# Tuning a minibinder against aspartate carbamoyltransferase

The starting design is a 67-residue minibinder that lays two helices against a bacterial aspartate carbamoyltransferase, an enzyme of pyrimidine biosynthesis. All structures and mutation outcomes here are computed, not measured.

Target sequence: MTDSFDFKGRHIIDTEDLSTEQILHLVDVADRIQAMGAEALDLAKGKILATLFWEPSTRTRLSFEAAMFKLGGNVLGFSEASTSSAAKGETLADTIKTVSLYSDIIAMRHPMEGSALASTFYSEVPVINGGDGAHLHPTQTLGDIYSLFKEKGDLKGLKMGFLGDLLFGRTIHTLVRLLTRFGVEMHFFSPEGLNIPDYVRGSLEEKGAVFTESEDMNGHLADLDVLYVTRIQKERFFSEEEYLRKQNSYRIDLEIMEKAKEDLLVLHPLPRNEEIAPEVDRLPNAGYFRQATYGMHMRMALISKCLGVL

Starting binder: MKKELENVVKFMIELRNNGLPKEQVYKVLKYFMDRYGADEKLYELLEKFYETGDESYLIEMIEYLEQ

Modelled complex:
């Protein structure tokens, strides 16, 4: 009988391929790893993680590498295509085949959608998708789920707001589709033209999600349990004046926090620009730095499970 | 979304030239088509590619998406 919680040799490409029970299992493993502290240093001793980042992402790469170091393993790889053999024309296939001979597990980020899934054909070892193209970011999504469980406990009935650019923010798209499984009530706040994409909305409707869309969060602030903040990019506006007006109306500062529930959790995938005022950092509501640590623990859980050491 | 699917198809043709089997091409394309909500024409072309191995169907998918 195959154990559905046995991940040894498994690739992690998307969260849609994981059952709710498997996701809850990963949350439990991440929590167990956090409780182990230094005992986790024996789990991946002698193992090598390859961090292959054709598309730069300093935070994601460092989180994977820190995760492997805290498991007692080692890392190798590259941080951008220009410093890799790809700059000399080496194919994805040859890079993955070669690196998989040197390592026990691969974490990769590539600008082309489909690259991670295609790479599972070439690789002799598990592949964890660190982001491919515009729409998949599974380890961020799983880290965010873990953050919610750690900070709020049961997610059923949780009222969660999403604020900012919801059209181009890939972390939002994967996360919101997954949150439907946990009974989260979702409230989307975006400038006109930056709403969640039609395919995301359609998916939420098909799954029977409870959600609203509006430009103004003021009517919801007093009731939200969580506010997930994203950037609004200047490039999305016709003029700098329009951008500044919209960004200012979407900025989280101490005044906005005074209108919210006392225990509102503020999350942000980072890096931030001006959407969260630095004064908010001192509040217990400021969960976005703890979120980074939770993300690292989830990556430790994924690595451990895929290697079969937990 | 049409542009993202077009880019995935083009990328699969590239990987096909580097030895990716039609079964993996099918798997990747079906996955993203399901996720983005592709229409019946795209599914028909993908199935014809899978049945025949004929890459002209992938090119036809690109042409259709460029319309």
């Amino acid at each position: 009988m195959t154990d559905s919680f046995d991940f040894k040799g498994r690739h992690i490409i998307d969260t849609e391929d994981l059952s709710t029970e498997q996701i809850l299992h990963l949350v439990d493993v991440a929590d167990r790893i956090q409780a182990m502290g230094a005992e986790a240093l024996d789990l991946a001793k002698g193992k090598i993680l390859a961090t292959l980042f054709w598309e730069p992402s300093t935070r994601t790469r460092l989180s994977f590498e820190a995760a492997m170091f805290k498991l007692g393993g080692n890392v190798l790889g590259f941080s951008e295509a220009s410093t890799s053999s790809a700059a000399k024309g080496e194919t994805l296939a040859d890079t993955i085949k070669t690196v998989s001979l040197y390592s026990d597990i691969i974490a990769m980020r590539h600008p082309m959608e489909g690259s991670a899934l295609a790479s599972t054909f070439y690789s002799e070892v598990p592949v964890i998708n660190g982001g491919d193209g515009a729409h998949l970011h599974p380890t961020q999504t799983l880290g965010d789920i873990y953050s919610l469980f750690k900070e709020k406990g049961d997610l059923k009935g949780l009222k969660m707001g999403f604020l900012g650019d919801l059209l181009f923010g890939r972390t939002i798209h994967t996360l919101v589709r997954l949150l439907t499984r946990f009974g989260v009530e979702m409230h989307f706040f975006s400038p006109e033209g930056l709403n969640i994409p039609d395919y995301v909305r359609g998916s939420l409707e098909e799954k029977g999600a409870v959600f609203t869309e509006s430009e103004d969060m003021n009517g919801h602030l007093a009731d939200l349990d969580v506010l997930y903040v994203t950037r609004i990019q200047k490039e999305r506006f016709f003029s700098e004046e329009e951008y500044l007006r919209k960004q200012n109306s979407y900025r989280i500062d101490l005044e906005i926090m005074e209108k919210a529930k006392e225990d509102l959790l503020v999350l942000h995938p980072l890096p931030r620009n001006e959407e969260i005022a630095p004064e908010v950092d001192r509040l217990p509501n400021a969960g976005y730095f703890r979120q980074a640590t939770y993300g690292m623990h989830m990556r430790m859980a994924l690595i451990s499970k895929c290697l079969g050491v937990l | 979304m049409k542009k993202e699917l077009e880019n995935v198809v083009k990328f699969m043709i590239e990987l096909r030239n580097n030895g990716l089997p039609k079964e993996q091409v099918y798997k990747v394309l079906k996955y993203f088509m399901d996720r983005y909500g592709a229409d019946e024409k795209l599914y028909e072309l993908l199935e014809k590619f899978y049945e025949t191995g004929d890459e002209s169907y992938l090119i036809e998918m690109i042409e259709y998406l460029e319309q």

The binder's first helix rests E4 and V8 on target E113, and F11 on target H110, M112 and S115. In the following loop, L20 meets target F121 and Y122. The second helix runs from target F121 past L117 toward H135 and Y199. Each variant is compared with the parent sequence, meaning the best design so far.

## R to Y at position 35

Binder R35, in the second helix, forms a salt bridge with target D14, hydrogen-bonds to T174 and touches L136, but lies near the positively charged R177. For this binder, the mutation is predicted to help binding.

The tyrosine lies against target H135, R177 and Y199. Aromatic packing and relief from charge repulsion probably outweigh the lost salt bridge. Y35 joins the parent sequence.

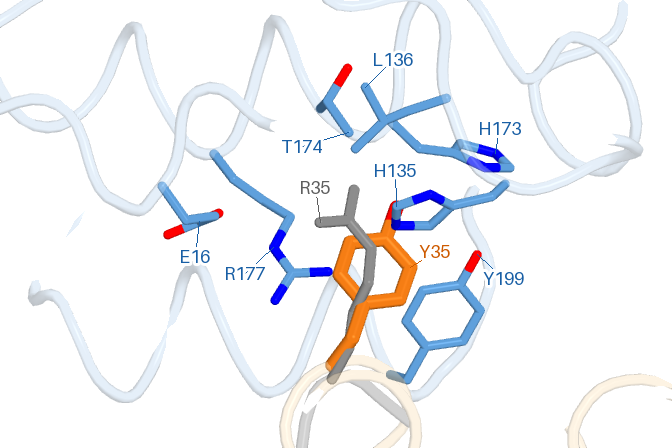
R to Y at position 35, with the old side chain gray, the new one orange, and target residues including H135, R177 and Y199 blue. In every panel, a dashed line is a polar contact in that particular model; the description keeps to bonds found in a majority of the models.

## V to A at position 28

Binder V28 sits midway along the second helix, against target L117 and A118. Alanine leaves the modelled hold on the target far looser.

It only grazes L117, and binder Q24 and Y31 lose their contacts with that residue. Valine's bulk seems necessary to seat the helix on this hydrophobic patch, and V28 stays.

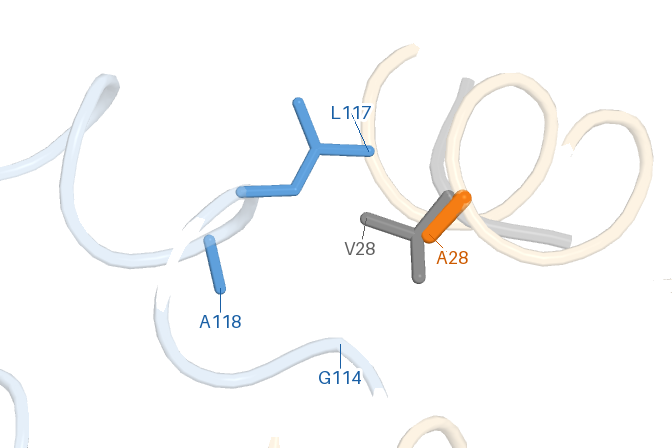
V to A at position 28, beside target G114, L117 and A118.

## L to F at position 15

Binder L15, in the first helix, just brushes target A118 and Y122. In the prediction, phenylalanine renders the binder much less sticky.

The ring gains contact with target L92, A118 and Y122, but binder V28 leaves A118 and binder Q24 loses its hydrogen bond to the target backbone. The extra bulk may disturb the neighboring helix, so L15 remains.

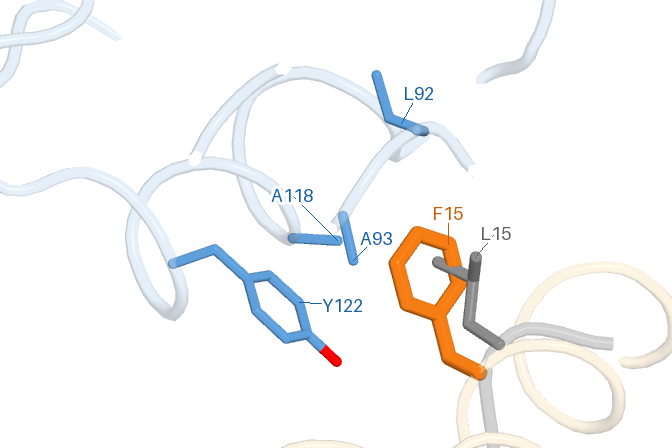
L to F at position 15, near target L92, A118 and Y122.

## N to E at position 18

Near the end of the first helix, binder N18 makes only glancing contact with target T91. Glutamate yields a binder computed to be tighter.

It settles against T91, perhaps thanks to its longer reach, with no salt bridge apparent. Meanwhile, binder K27 replaces P21 in contacting target F121. E18 is carried forward.

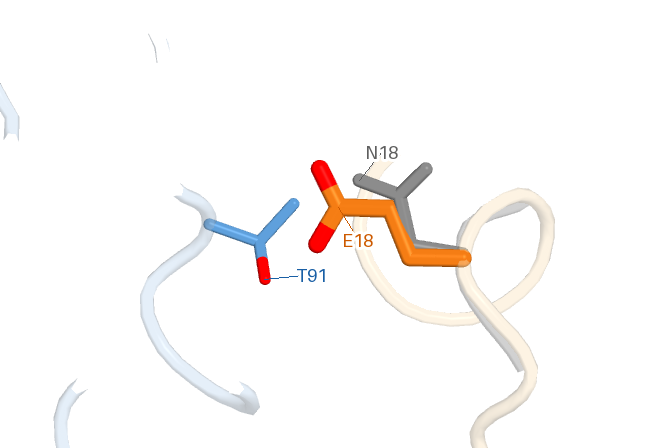
N to E at position 18, beside target T91.

## E to A at position 18

This variant trims the binder's new E18, which rests on target T91. The mutation is expected to hinder binding.

Alanine meets target G89 and E90 instead, and binder K27 lets go of target F121. This fits the idea that reaching T91 is useful, and the parent sequence keeps E18.

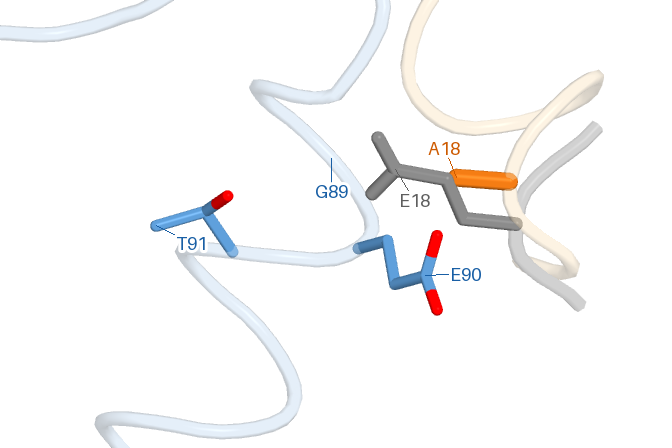
E to A at position 18, with target G89, E90 and T91.

## M to I at position 12

Binder M12, in the first helix, scarcely reaches target G114. Isoleucine loosens the predicted hold.

It has no stable target contact. So small a loss explains little, but a beta-branched side chain may fit the binder's own interior less well. M12 stays.

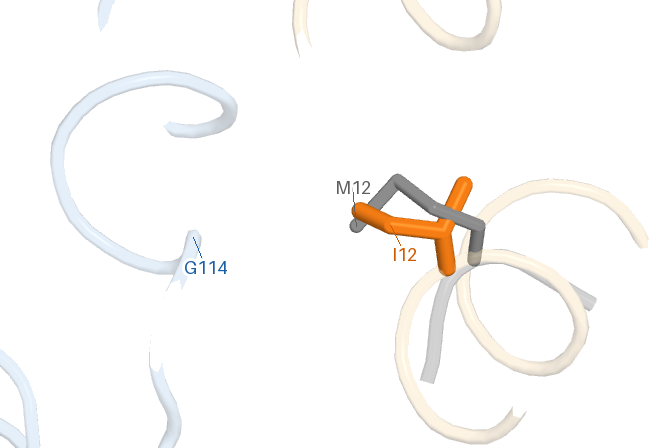
M to I at position 12, near target G114.

## F to V at position 11

Binder F11 extends from the first helix onto target M112 and S115. As modelled, valine makes the binder far less sticky.

It reaches only M112, while binder E4 ends up near the like charge of target E113. Valine is probably too small to fill the ring's space, and F11 is retained.

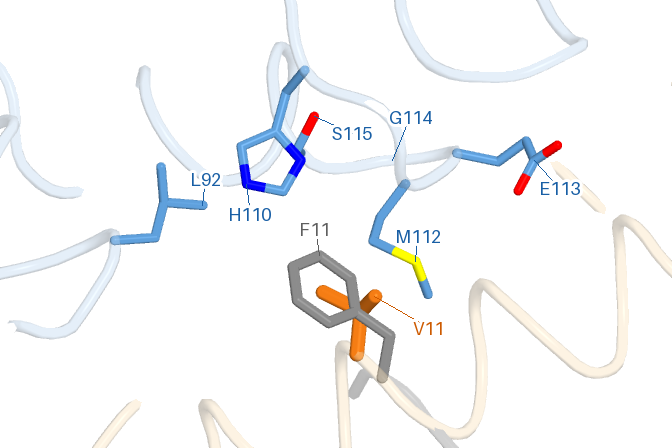
F to V at position 11, with target M112, E113 and S115.

## M to H at position 12

Here a polar ring replaces binder M12, which skims target G114. The result is a much looser binder in the prediction.

Histidine actually makes fuller contact with G114, so direct contacts do not explain the drop. Losing methionine's hydrophobic packing within the binder might. The mutation is discarded.

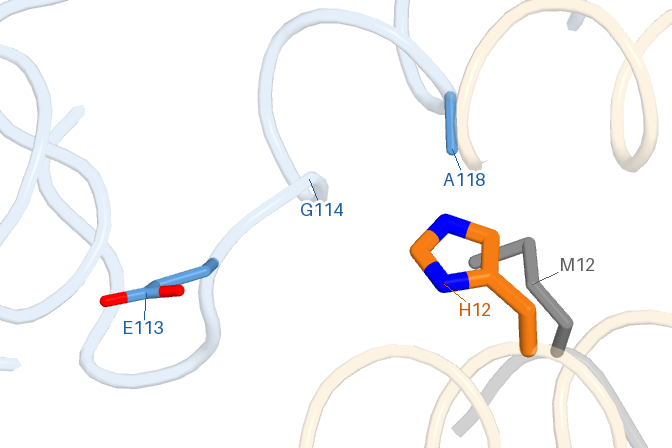
M to H at position 12, near target E113, G114 and A118.

## Q to R at position 24

Binder Q24, early in the second helix, leans on target F121. Arginine is predicted to hinder binding.

It also leans on F121 and finds no salt bridge with the target. The contacts offer no clear reason for the decline, and Q24 stays.

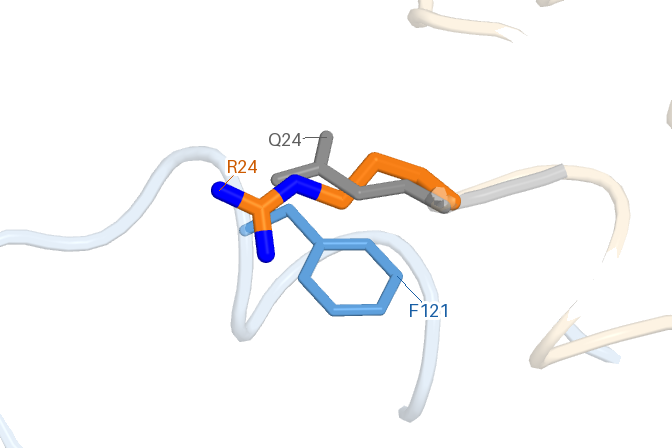
Q to R at position 24, beside target F121.

## F to H at position 32

Binder F32, in the second helix, covers target E113, G114 and H135. Histidine leaves the computed hold about as it was.

It keeps contact with E113 and H135, and hydrogen-bonds to H135 and the G114 backbone. These bonds may simply offset the cost of burying a more polar ring. The parent sequence keeps F32.

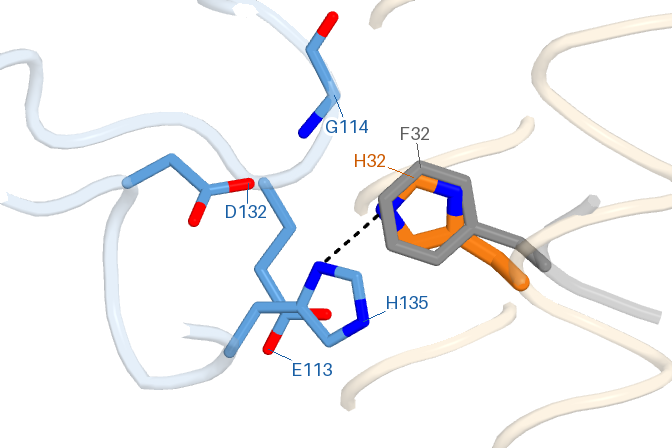
F to H at position 32, with target E113, G114 and H135.

## M to Q at position 12

This mutation swaps binder M12, lightly touching target G114, for an amide of similar length. The modelled binder becomes far less sticky.

Glutamine touches G114 just as lightly, suggesting that polarity matters more than reach here. Methionine remains.

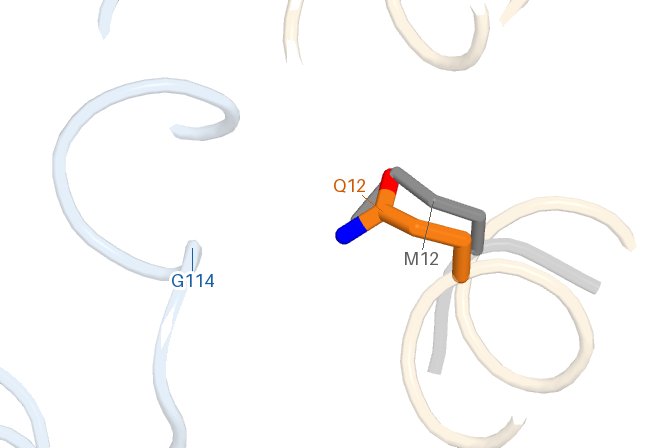
M to Q at position 12, near target G114.

## M to N at position 12

A shorter amide now replaces binder M12 at the edge of target G114. Asparagine yields a much weaker predicted binder.

It makes no lasting target contact. The hydrophobic isoleucine costs less than histidine, glutamine or asparagine, hinting that this position supports the binder's fold through nonpolar packing. M12 is kept.

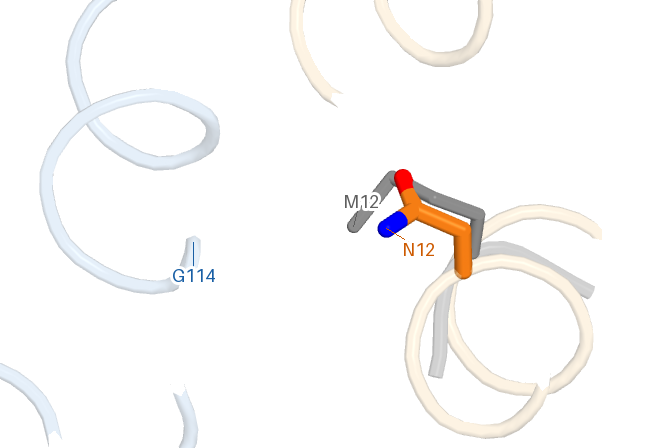
M to N at position 12, near target G114.

## Y to W at position 36

Binder Y36, late in the second helix, hydrogen-bonds to target E113 and rests against Y199. Tryptophan is predicted to be roughly binding-neutral.

The larger ring touches both residues without that hydrogen bond, so added packing may balance the loss. Y36 stays.

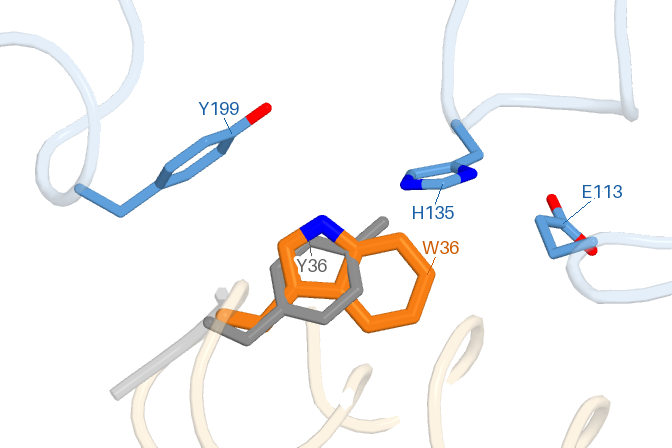
Y to W at position 36, with target E113, H135 and Y199.

## V to S at position 8

Binder V8, in the first helix, presses against target E113. Serine tightens the computed hold.

It preserves that contact, while binder N7 gains a hydrogen bond to E113 and binder Y36 loses one. Binder E4 also reaches target A134. A small polar side chain may let the helix settle better around the acidic E113. S8 enters the parent sequence.

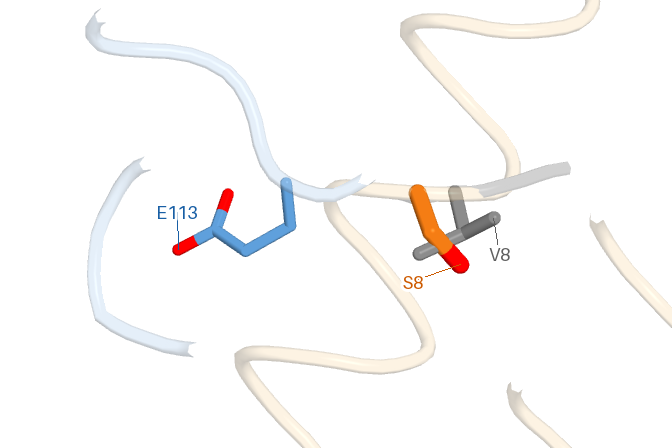
V to S at position 8, beside target E113.

## Y to E at position 31

Binder Y31, in the second helix, contacts target D14, L117 and H135, hydrogen-bonding to D14 and H135. In the prediction, glutamate renders the binder less sticky.

Of those contacts, only L117 survives. Glutamate lacks the ring and its far-reaching hydroxyl, and its negative charge probably suits D14 poorly. Y31 is retained.

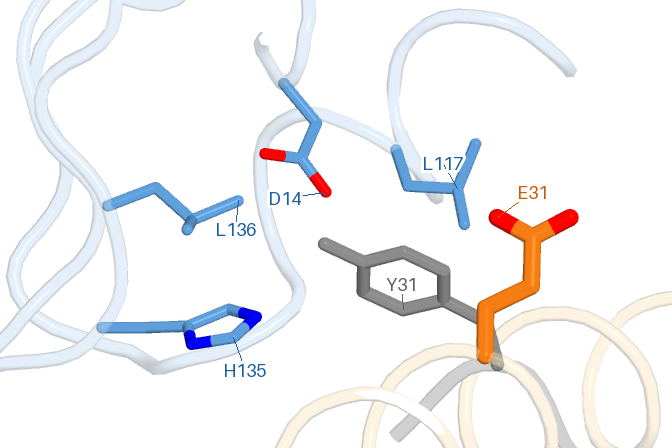
Y to E at position 31, with target D14, L117 and H135.

## What the target wants

The best design combines R to Y at position 35, N to E at position 18 and V to S at position 8. It is predicted to bind far better than the starting design, with a confidently modelled interface.

Final binder: MKKELENSVKFMIELRNEGLPKEQVYKVLKYFMDYYGADEKLYELLEKFYETGDESYLIEMIEYLEQ

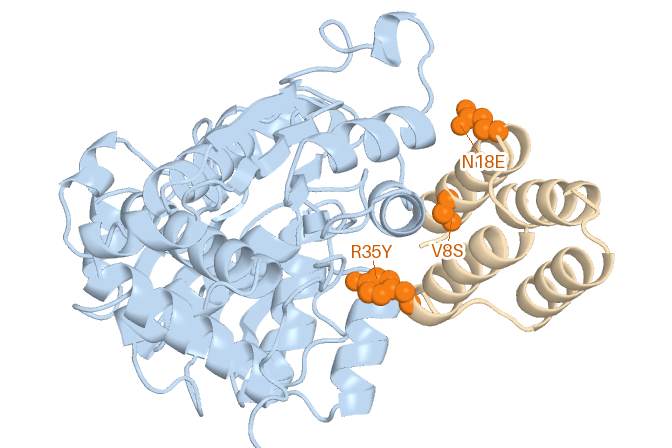
The final complex, with the target pale blue, the binder pale orange, and the changed side chains S8, E18 and Y35 as orange spheres.

The predictions favor a well-fitted hydrophobic center: a large ring at binder position 11 against target M112 and S115, and valine's bulk at 28 against target L117. Binder L20, Q24 and K27 gather around target F121.

Around target H135, they favor aromatics at binder positions 31, 32, 35 and 36. Tyrosine supplies hydrogen bonds at 31 and avoids a like charge beside target R177 at 35. Histidine at 32 and tryptophan at 36 are each tolerated without gain. On the first helix, small polar serine at 8 suits target E113, and glutamate at 18 reaches target T91.

The predictions argue against shrinking binder positions 11, 18 or 28, and against phenylalanine at 15, arginine at 24 or glutamate at 31. They also favor keeping methionine at 12, especially over polar replacements, even though it hardly meets the target.